The target here is a cystatin-A-like protein from Cyprinidae, the carp family, and the sequence may be only one domain of it. Cystatins are best known as inhibitors of cysteine proteases. The binder is a nanobody, and both chains are numbered sequentially from their first residue.

Target sequence: MSNFGGWSDIKLFNPEVKRICFEVRPEIEKKIGTDFKIFIPVVYSSQLVAGKNYMFKVLVNVDGDGVCVHALIFQALPCDGGELIVTEIQYPKSVDDPLIPPEHLQK

Starting nanobody: QVQLVESGGGLVQSGDSLRLSCTASGRLSDFFYVGWYRQAPGKRRELVADILIGDVITYADSVKGRFTISRDNTKDTVYLQMNSLKPEDTAVYYCNAVLLSNLRLYWGKGTQVTVSS

Folding the sequences together gives this model.
Amino acid sequence: MSNFGGWSDIKLFNPEVKRICFEVRPEIEKKIGTDFKIFIPVVYSSQLVAGKNYMFKVLVNVDGDGVCVHALIFQALPCDGGELIVTEIQYPKSVDDPLIPPEHLQK
Amino acid sequence: QVQLVESGGGLVQSGDSLRLSCTASGRLSDFFYVGWYRQAPGKRRELVADILIGDVITYADSVKGRFTISRDNTKDTVYLQMNSLKPEDTAVYYCNAVLLSNLRLYWGKGTQVTVSS
């Protein structure tokens, strides 16, 4: 039995995490195949691993109904270069869909 | 229904400054997000600057150091101070905002900024 770093409570973005979210925006858009006109970070959760995982909720392409992306990002440790990788995308999501980490947490 | 009204646009010369204002019909403090975007003819609407709740601010690279976004919740107004204007800043400038309660996005009708050389 191992105790991995759990996922944090849902948090509002701070400047560092917002920068990370905007840095990975092109990869998110490429994987979905859409050039979003609106890309607004809403909330996130993070998990300590050998590096850090982020789960972002991002508001995109609002046409009266909220449409969101839930994106999983891995950030390598600084000593490993701090690389950012988009590891999973869930799209489309409703604004009301809870931000739930993927089942891979059981690894 | 939230309405956003932009003002302060106009014709100026390169190097001049302008201050745009965006006034909300509701309480600005009820908004999770406020932002300024711009659109030149034949181009996509692009982010200029925005503020997330908790005063997390972002600027487009093309405007960093020249433009400043701010908000005054007592006046329900978002400002964009534009210094050292260049002809490439010519565009219709739009404000937008997202309500915290439902994440609905609202746009203003825009204000024209024209920068002559």
């Amino acid at each position: 039995m191992s105790n991995f770093g759990g996922w944090s409570d849902i948090k509002l973005f701070n400047p560092e995490v917002k920068r990370i979210c905007f840095e990975v925006r092109p990869e998110i858009e490429k994987k979905i195949g859409t050039d979003f006109k609106i890309f607004i970070p809403v909330v996130y959760s993070s998990q300590l691993v050998a590096g850090k995982n982020y789960m972002f909720k991002v508001l995109v392409n609002v046409d009266g109904d909220g449409v969101c992306v839930h994106a999983l990002i891995f950030q390598a440790l600084p000593c490993d270069g701090g690389e950012l990788i988009v590891t999973e995308i869930q799209y489309p999501k409703s604004v009301d869909d809870p931000l739930i980490p993927p089942e891979h947490l059981q690894k | 229904q939230v309405q956003l009204v932009e003002s302060g646009g106009g014709l100026v010369q390169s190097g001049d400054s302008l201050r745009l204002s965006c006034t909300a019909s509701g309480r600005l403090s009820d908004f999770f997000y406020v932002g300024w975007y711009r659109q030149a003819p034949g181009k996509r609407r692009e982010l200029v600057a925005d503020i997330l709740i908790g005063d997390v601010i972002t600027y487009a690279d093309s405007v960093k150091g020249r433009f400043t976004i701010s908000r005054d919740n007592t006046k329900d107004t978002v400002y964009l101070q534009m210094n050292s204007l260049k002809p490439e800043d010519t565009a219709v400038y739009y404000c937008n905002a997202v309500l915290l309660s439902n994440l609905r996005l609202y746009w203003g009708k825009g204000t024209q900024v024209t920068v002559s050389s």

The site on the target is a mostly greasy strand surface, with I38, I40, P41, V42 and L59 at its centre. V95 sits on a loop beside it, and L12 and N14 lie on another loop that leads into P15 and K18 on a helix. The charged residues are K18 on one side and D35 on another. In the starting design, the nanobody's CDR1 covered the strands with F32 and Y33. CDR2 reached the loop and helix, where D50 formed a salt bridge with target K18, and CDR3 laid V98, L103 and L105 over the hydrophobic patch. Framework residue R44 paired with target D35. All of this is computed: the structures are models, the outcomes were estimated from predicted interfaces, and nothing has been measured in a lab.

The first design combined two swaps, V56I/R104V, one in CDR2 and one in CDR3. It was predicted to bind better than the starting design, so it became the template. V56 had rested on target N14, P15 and K18, and I56 kept all three while offering a slightly larger greasy surface. R104 had hydrogen-bonded to the backbone of target G64, and V104 made no steady contact. The gain may mean that this hydrogen bond was worth little, but the swaps came together, so neither can be credited alone.

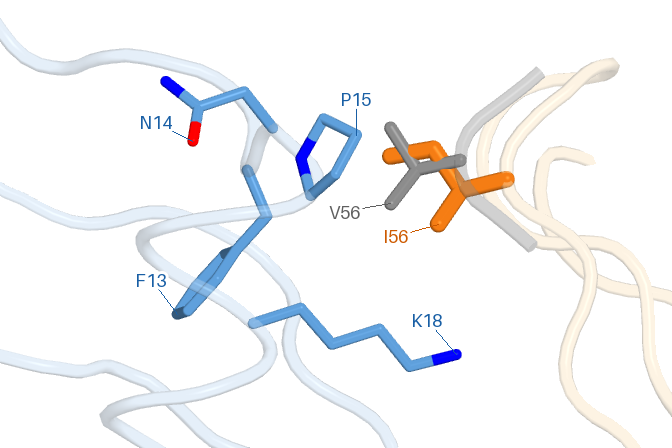
Close-up of V56I near target F13, N14, P15 and K18, with the old side chain in gray, the new one in orange and the target's residues in blue. Throughout, dashed lines are the polar contacts of just the one model drawn; the text goes by what most predictions agree on, which may be fewer bonds.

Next came N96E, at the base of CDR3. The modelled interface deteriorated badly, and the template stayed as it was. N96 had only grazed target I38, and E96 did little more, brushing I38 and I40. A likely reason is that a negative charge is poorly placed beside two greasy isoleucines. Contacts elsewhere slipped too: L52 no longer touched target P41, and I53 no longer touched F13.

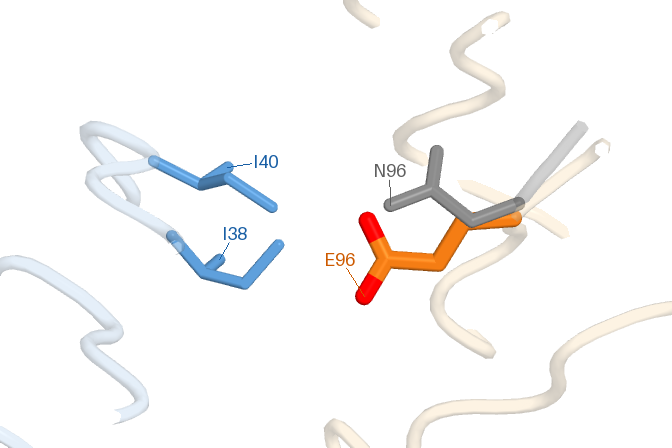
Close-up of N96E near target I38 and I40.

Y33R changed a CDR1 residue whose aromatic ring lay against target I40. This design was predicted to bind far worse and was dropped. The model could not place R33 with any confidence, so its new contacts can't be read. Losing an aromatic surface over I40 and putting a flexible positive charge there would plausibly be costly.

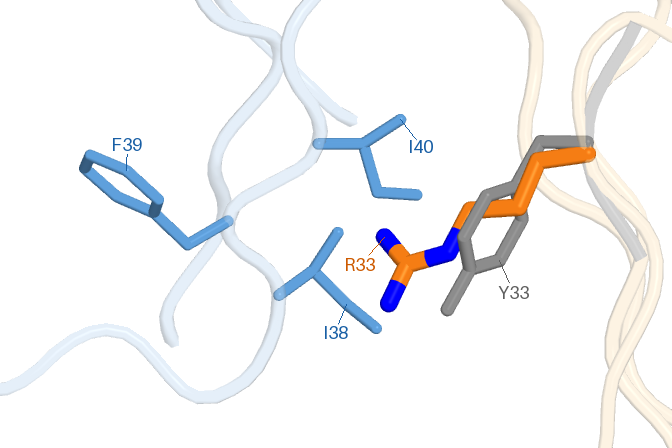
Close-up of Y33R, laid onto the earlier design's pose, near target I38, F39 and I40.

I53N put a small polar side chain into CDR2, where I53 had been touching target L12 and F13. The predicted improvement was large, and N53 was carried forward into the template. The asparagine gave up those greasy contacts and hydrogen-bonded to the backbone of F13 instead. The inference is that this loop edge rewards a polar partner more than another hydrophobic one. In the same model, L103 and L105 both came to rest on target L59, which may have contributed.

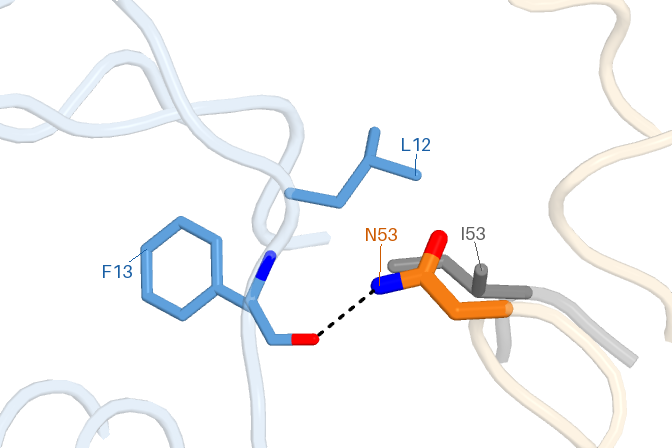
Close-up of I53N near target L12 and F13.

L103Y tested a larger, aromatic side chain in CDR3. It was predicted to bind worse, so L103 stayed. In the template, L103 touched target V42, L59 and V95. Y103 held on to V42 and V95 but lost L59, and neighbouring L105 lost L59 as well. The bulkier ring probably suits this greasy spot less well than leucine does.

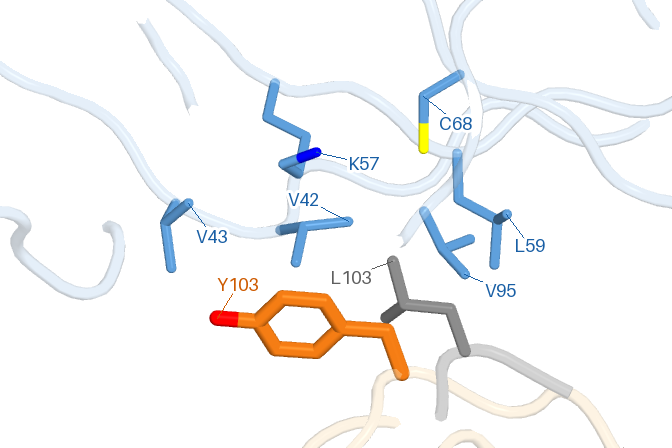
Close-up of L103Y near target V42, V43, K57, L59, C68 and V95.

The following design paired N53W in CDR2 with N102I in CDR3. The modelled interface became far worse, and the template was kept. W53 lay against target L12 and hydrogen-bonded to the backbone of V42, but the bond from N53 to the backbone of F13 was gone. I102 only grazed V95, just as N102 had. Replacing a compact polar side chain with a very large one is a plausible cause, though the pair doesn't separate the two effects.

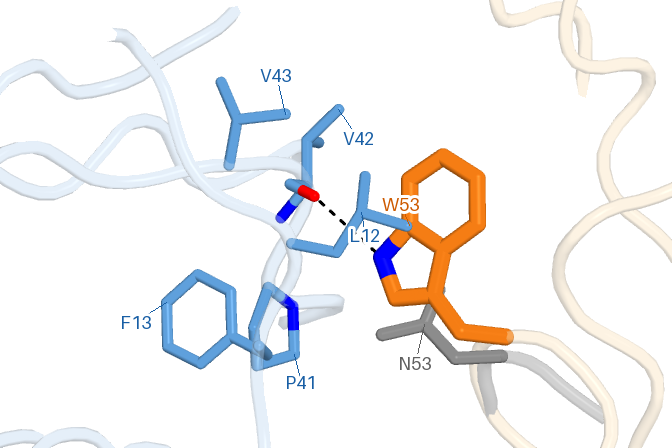
Close-up of N53W near target L12, F13, P41, V42 and V43.

L100R/L105Y changed two CDR3 leucines together. It was predicted to bind worse and was not kept. L100 had been a marginal neighbour of target L12 and V42, and R100 stayed near L12 only. L105 had covered I38, L59 and N61. Y105 kept I38, reached D65 and G66, and hydrogen-bonded to N61 and to the backbones of G64 and G66, yet it lost L59. The extra polar bonds evidently didn't make up for whatever the pair cost, and the contacts can't say which swap was to blame.

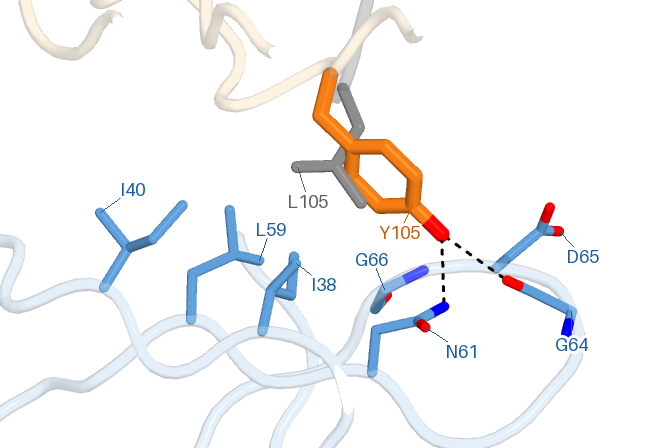
Close-up of L105Y near target I38, I40, L59, N61, G64, D65 and G66.

L105F then changed that same CDR3 leucine on its own. The prediction was essentially unchanged, so the template kept L105. F105 preserved the contacts with target I38, L59 and N61 and added G66. Both side chains are hydrophobic, which probably explains why the position tolerated the exchange.

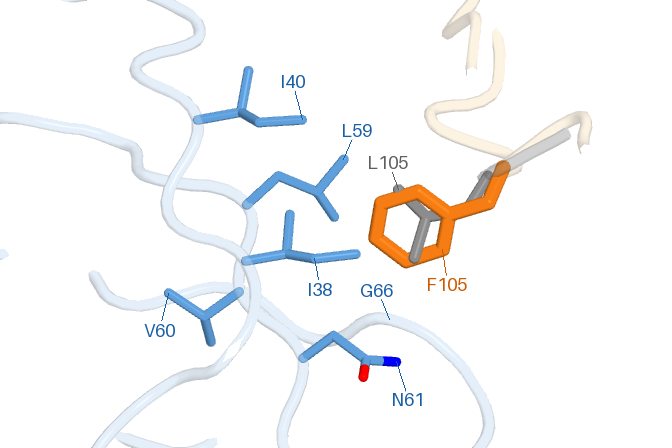
Close-up of L105F near target I38, I40, L59, V60, N61 and G66.

I56F enlarged the CDR2 side chain that rested on target N14, P15 and K18. The predicted result was far worse, and I56 remained. F56 still touched N14 and P15 but no longer K18. Since valine and isoleucine both kept all three contacts, the ring is probably too bulky or too rigid for this spot.

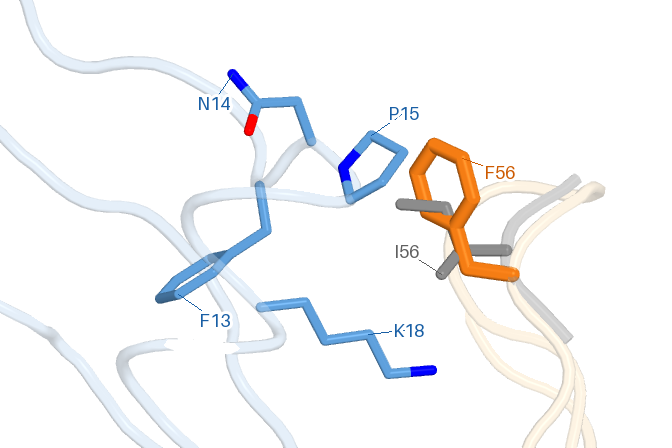
Close-up of I56F near target F13, N14, P15 and K18.

V98S/L100G trimmed two greasy CDR3 side chains at once. This design was predicted to bind worse than the template and went no further. V98 had sat on target L59, while S98 barely reached it. L100 had been only marginally close to L12 and V42, and G100 had no steady contact at all. Losing hydrophobic surface fits the result, but the shares of the two swaps are unknown.

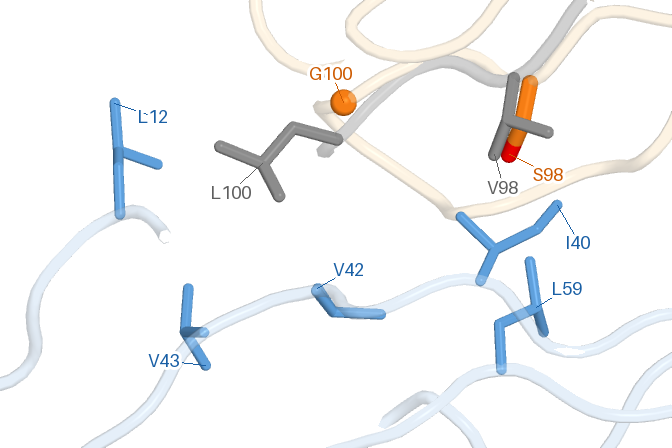
Close-up of V98S and L100G near target L12, I40, V42, V43 and L59.

L52Q/L103A joined a polar swap in CDR2 to a shortened side chain in CDR3. The modelled interface was much worse, and both leucines stayed. L52 had lain against target K18 and P41. Q52 hydrogen-bonded to K18 and to the backbone of P41, so that side had new polar bonds. A103, however, lost V42, L59 and V95, and met only G66, partly through a backbone-to-backbone hydrogen bond. F32 also lost I40. The missing greasy surface at 103 is a reasonable suspect, but the pair leaves it unproven.

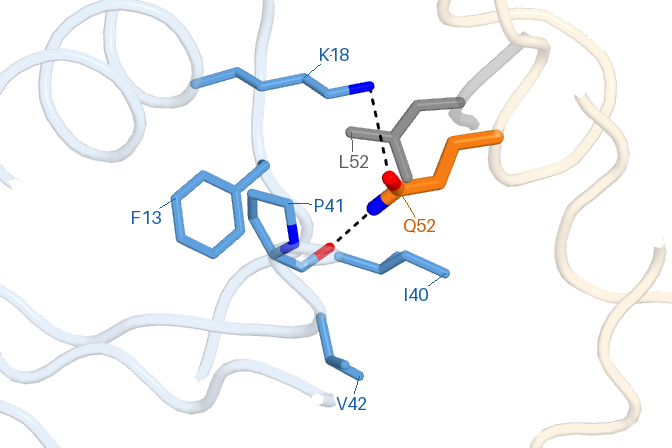
Close-up of L52Q near target F13, K18, I40, P41 and V42.

L100T/L105F brought back the phenylalanine at 105, this time with a small polar residue at 100. The design was predicted to bind worse, and the template did not change. T100 made no steady contact. F105 touched N61 and G66 but had lost I38 and L59, both of which it had kept when it was the only swap. As L105F alone was neutral, suspicion falls on L100T, or on how the two acted together.

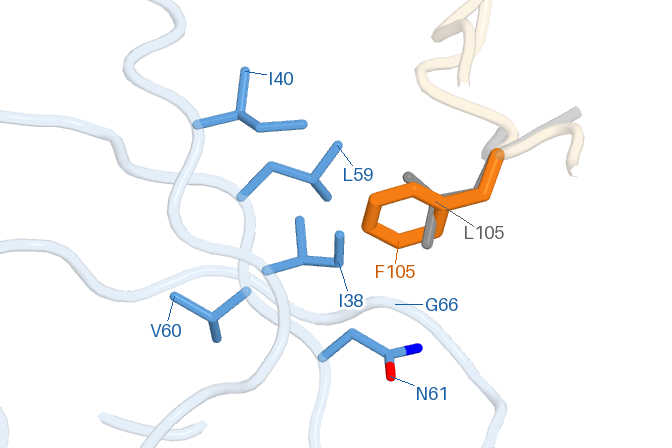
Close-up of L105F, from the design that also carried L100T, near target I38, I40, L59, V60, N61 and G66.

F32Y added just one hydroxyl to a CDR1 ring that touched target I40 and V42. Even so, it was predicted to bind far worse, and F32 stayed. Y32 kept V42 but lost I40, and L105 lost L59. A polar group is probably unwelcome against this greasy strand surface, although so large a drop is more than the listed contacts readily explain.

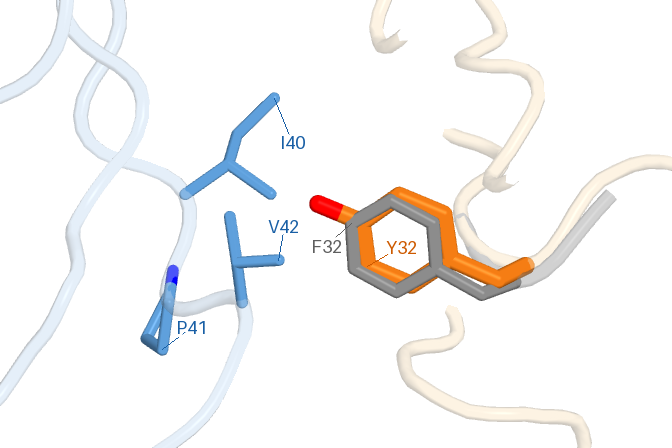
Close-up of F32Y near target I40, P41 and V42.

F32A/L103R altered CDR1 and CDR3 together, removing one greasy side chain and replacing another with a charged one. The modelled interface was far worse, so neither swap was adopted. Neither new residue could be placed confidently. The design gave up two hydrophobic anchors, one over I40 and V42 and the other over V42, L59 and V95, which would fit the drop without dividing the blame.

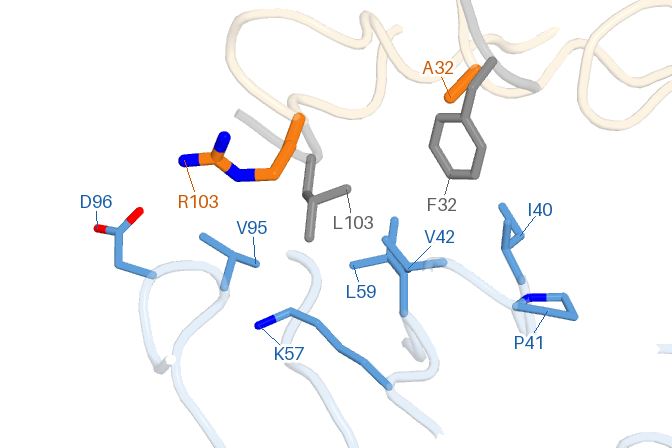
Close-up of F32A and L103R, laid onto the earlier design's pose, near target I40, P41, V42, K57, L59, V95 and D96.

L103F revisited the CDR3 leucine with an aromatic ring that carries no hydroxyl. It was predicted to bind worse, and L103 was retained. F103 touched V42 and V95 but not L59, and L105 lost L59 too, the same pattern seen with tyrosine. Since the purely hydrophobic ring fared no better than the template either, size or shape is a likelier problem here than polarity alone.

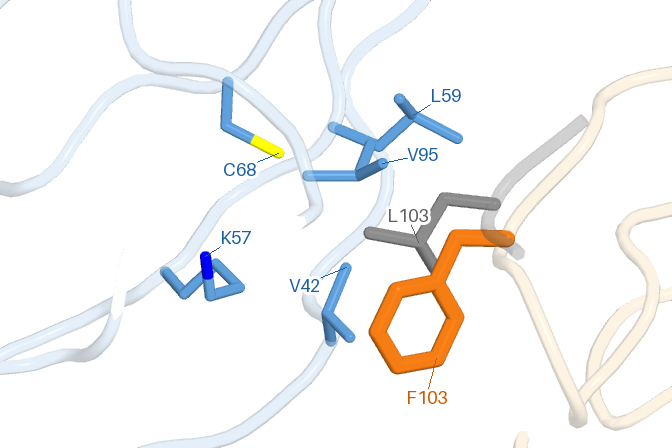
Close-up of L103F near target V42, K57, L59, C68 and V95.

Y33H replaced the CDR1 tyrosine with a smaller, more polar ring. The design was predicted to bind worse, leaving Y33 in place. H33 still lay against target I40, so the contacts don't explain the decline. Histidine's smaller greasy surface is one possible reason.

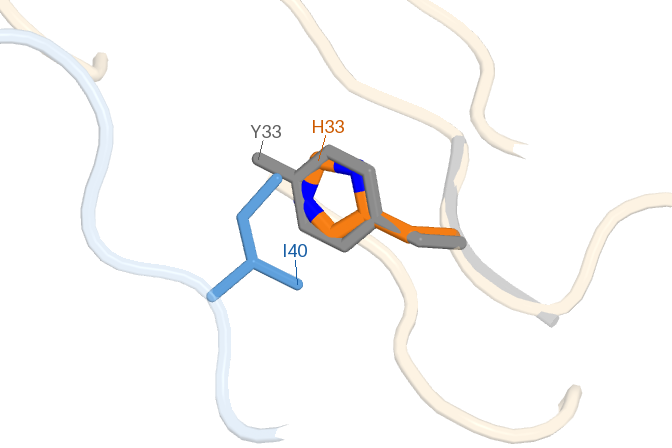
Close-up of Y33H near target I40.

The best design overall was therefore the template set by I53N, which also carried V56I and R104V. It was predicted to bind far better than the starting nanobody.

Final nanobody: QVQLVESGGGLVQSGDSLRLSCTASGRLSDFFYVGWYRQAPGKRRELVADILNGDIITYADSVKGRFTISRDNTKDTVYLQMNSLKPEDTAVYYCNAVLLSNLVLYWGKGTQVTVSS

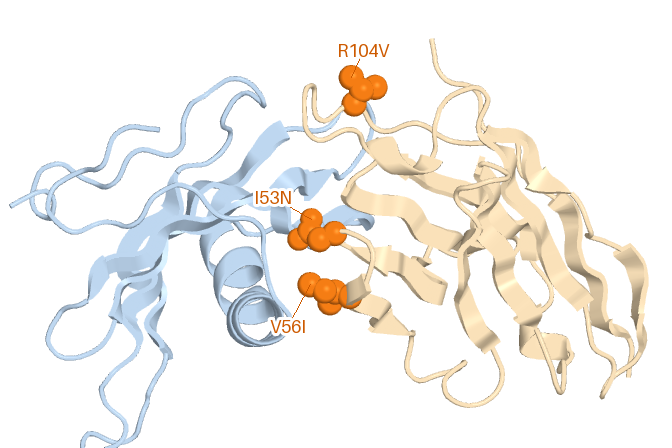
The whole final complex, with the target in pale blue, the binder in pale orange and the side chains that differ from the start as orange spheres.

So what does this target want from a binder? Above all, the predictions favor well-fitted hydrophobic side chains over the strand patch. At binder position 32, keep phenylalanine over target I40 and V42, since even tyrosine was predicted to be much worse. At 33, keep tyrosine against I40: histidine looked worse and arginine far worse. At 103, leucine suits V42, L59 and V95. Both aromatic replacements were predicted to be worse, and alanine and arginine appeared only in pairs that did badly. Position 105 accepts leucine or phenylalanine about equally, while tyrosine remains unresolved because it was tried only alongside L100R.

Around the target's L12 to K18 stretch, the needs are more mixed. At 53, a small polar asparagine that can bond to the backbone of F13 was strongly favored over isoleucine. Tryptophan did badly there, though alongside N102I. At 56, a branched aliphatic side chain fits N14, P15 and K18, and phenylalanine should be avoided. Isoleucine's edge over valine is uncertain, because it arrived with R104V. Around K18, D50 offers a matching charge and T58 a hydrogen bond, while L52 spans K18 and P41. Neither D50 nor T58 was varied, so their importance is inferred from the model alone.

Finally, avoid a negative charge at 96, next to I38 and I40, and be wary of trimming 98 and 100 to small or polar residues. The evidence for those last two comes from combined swaps, so treat it as a caution rather than a rule.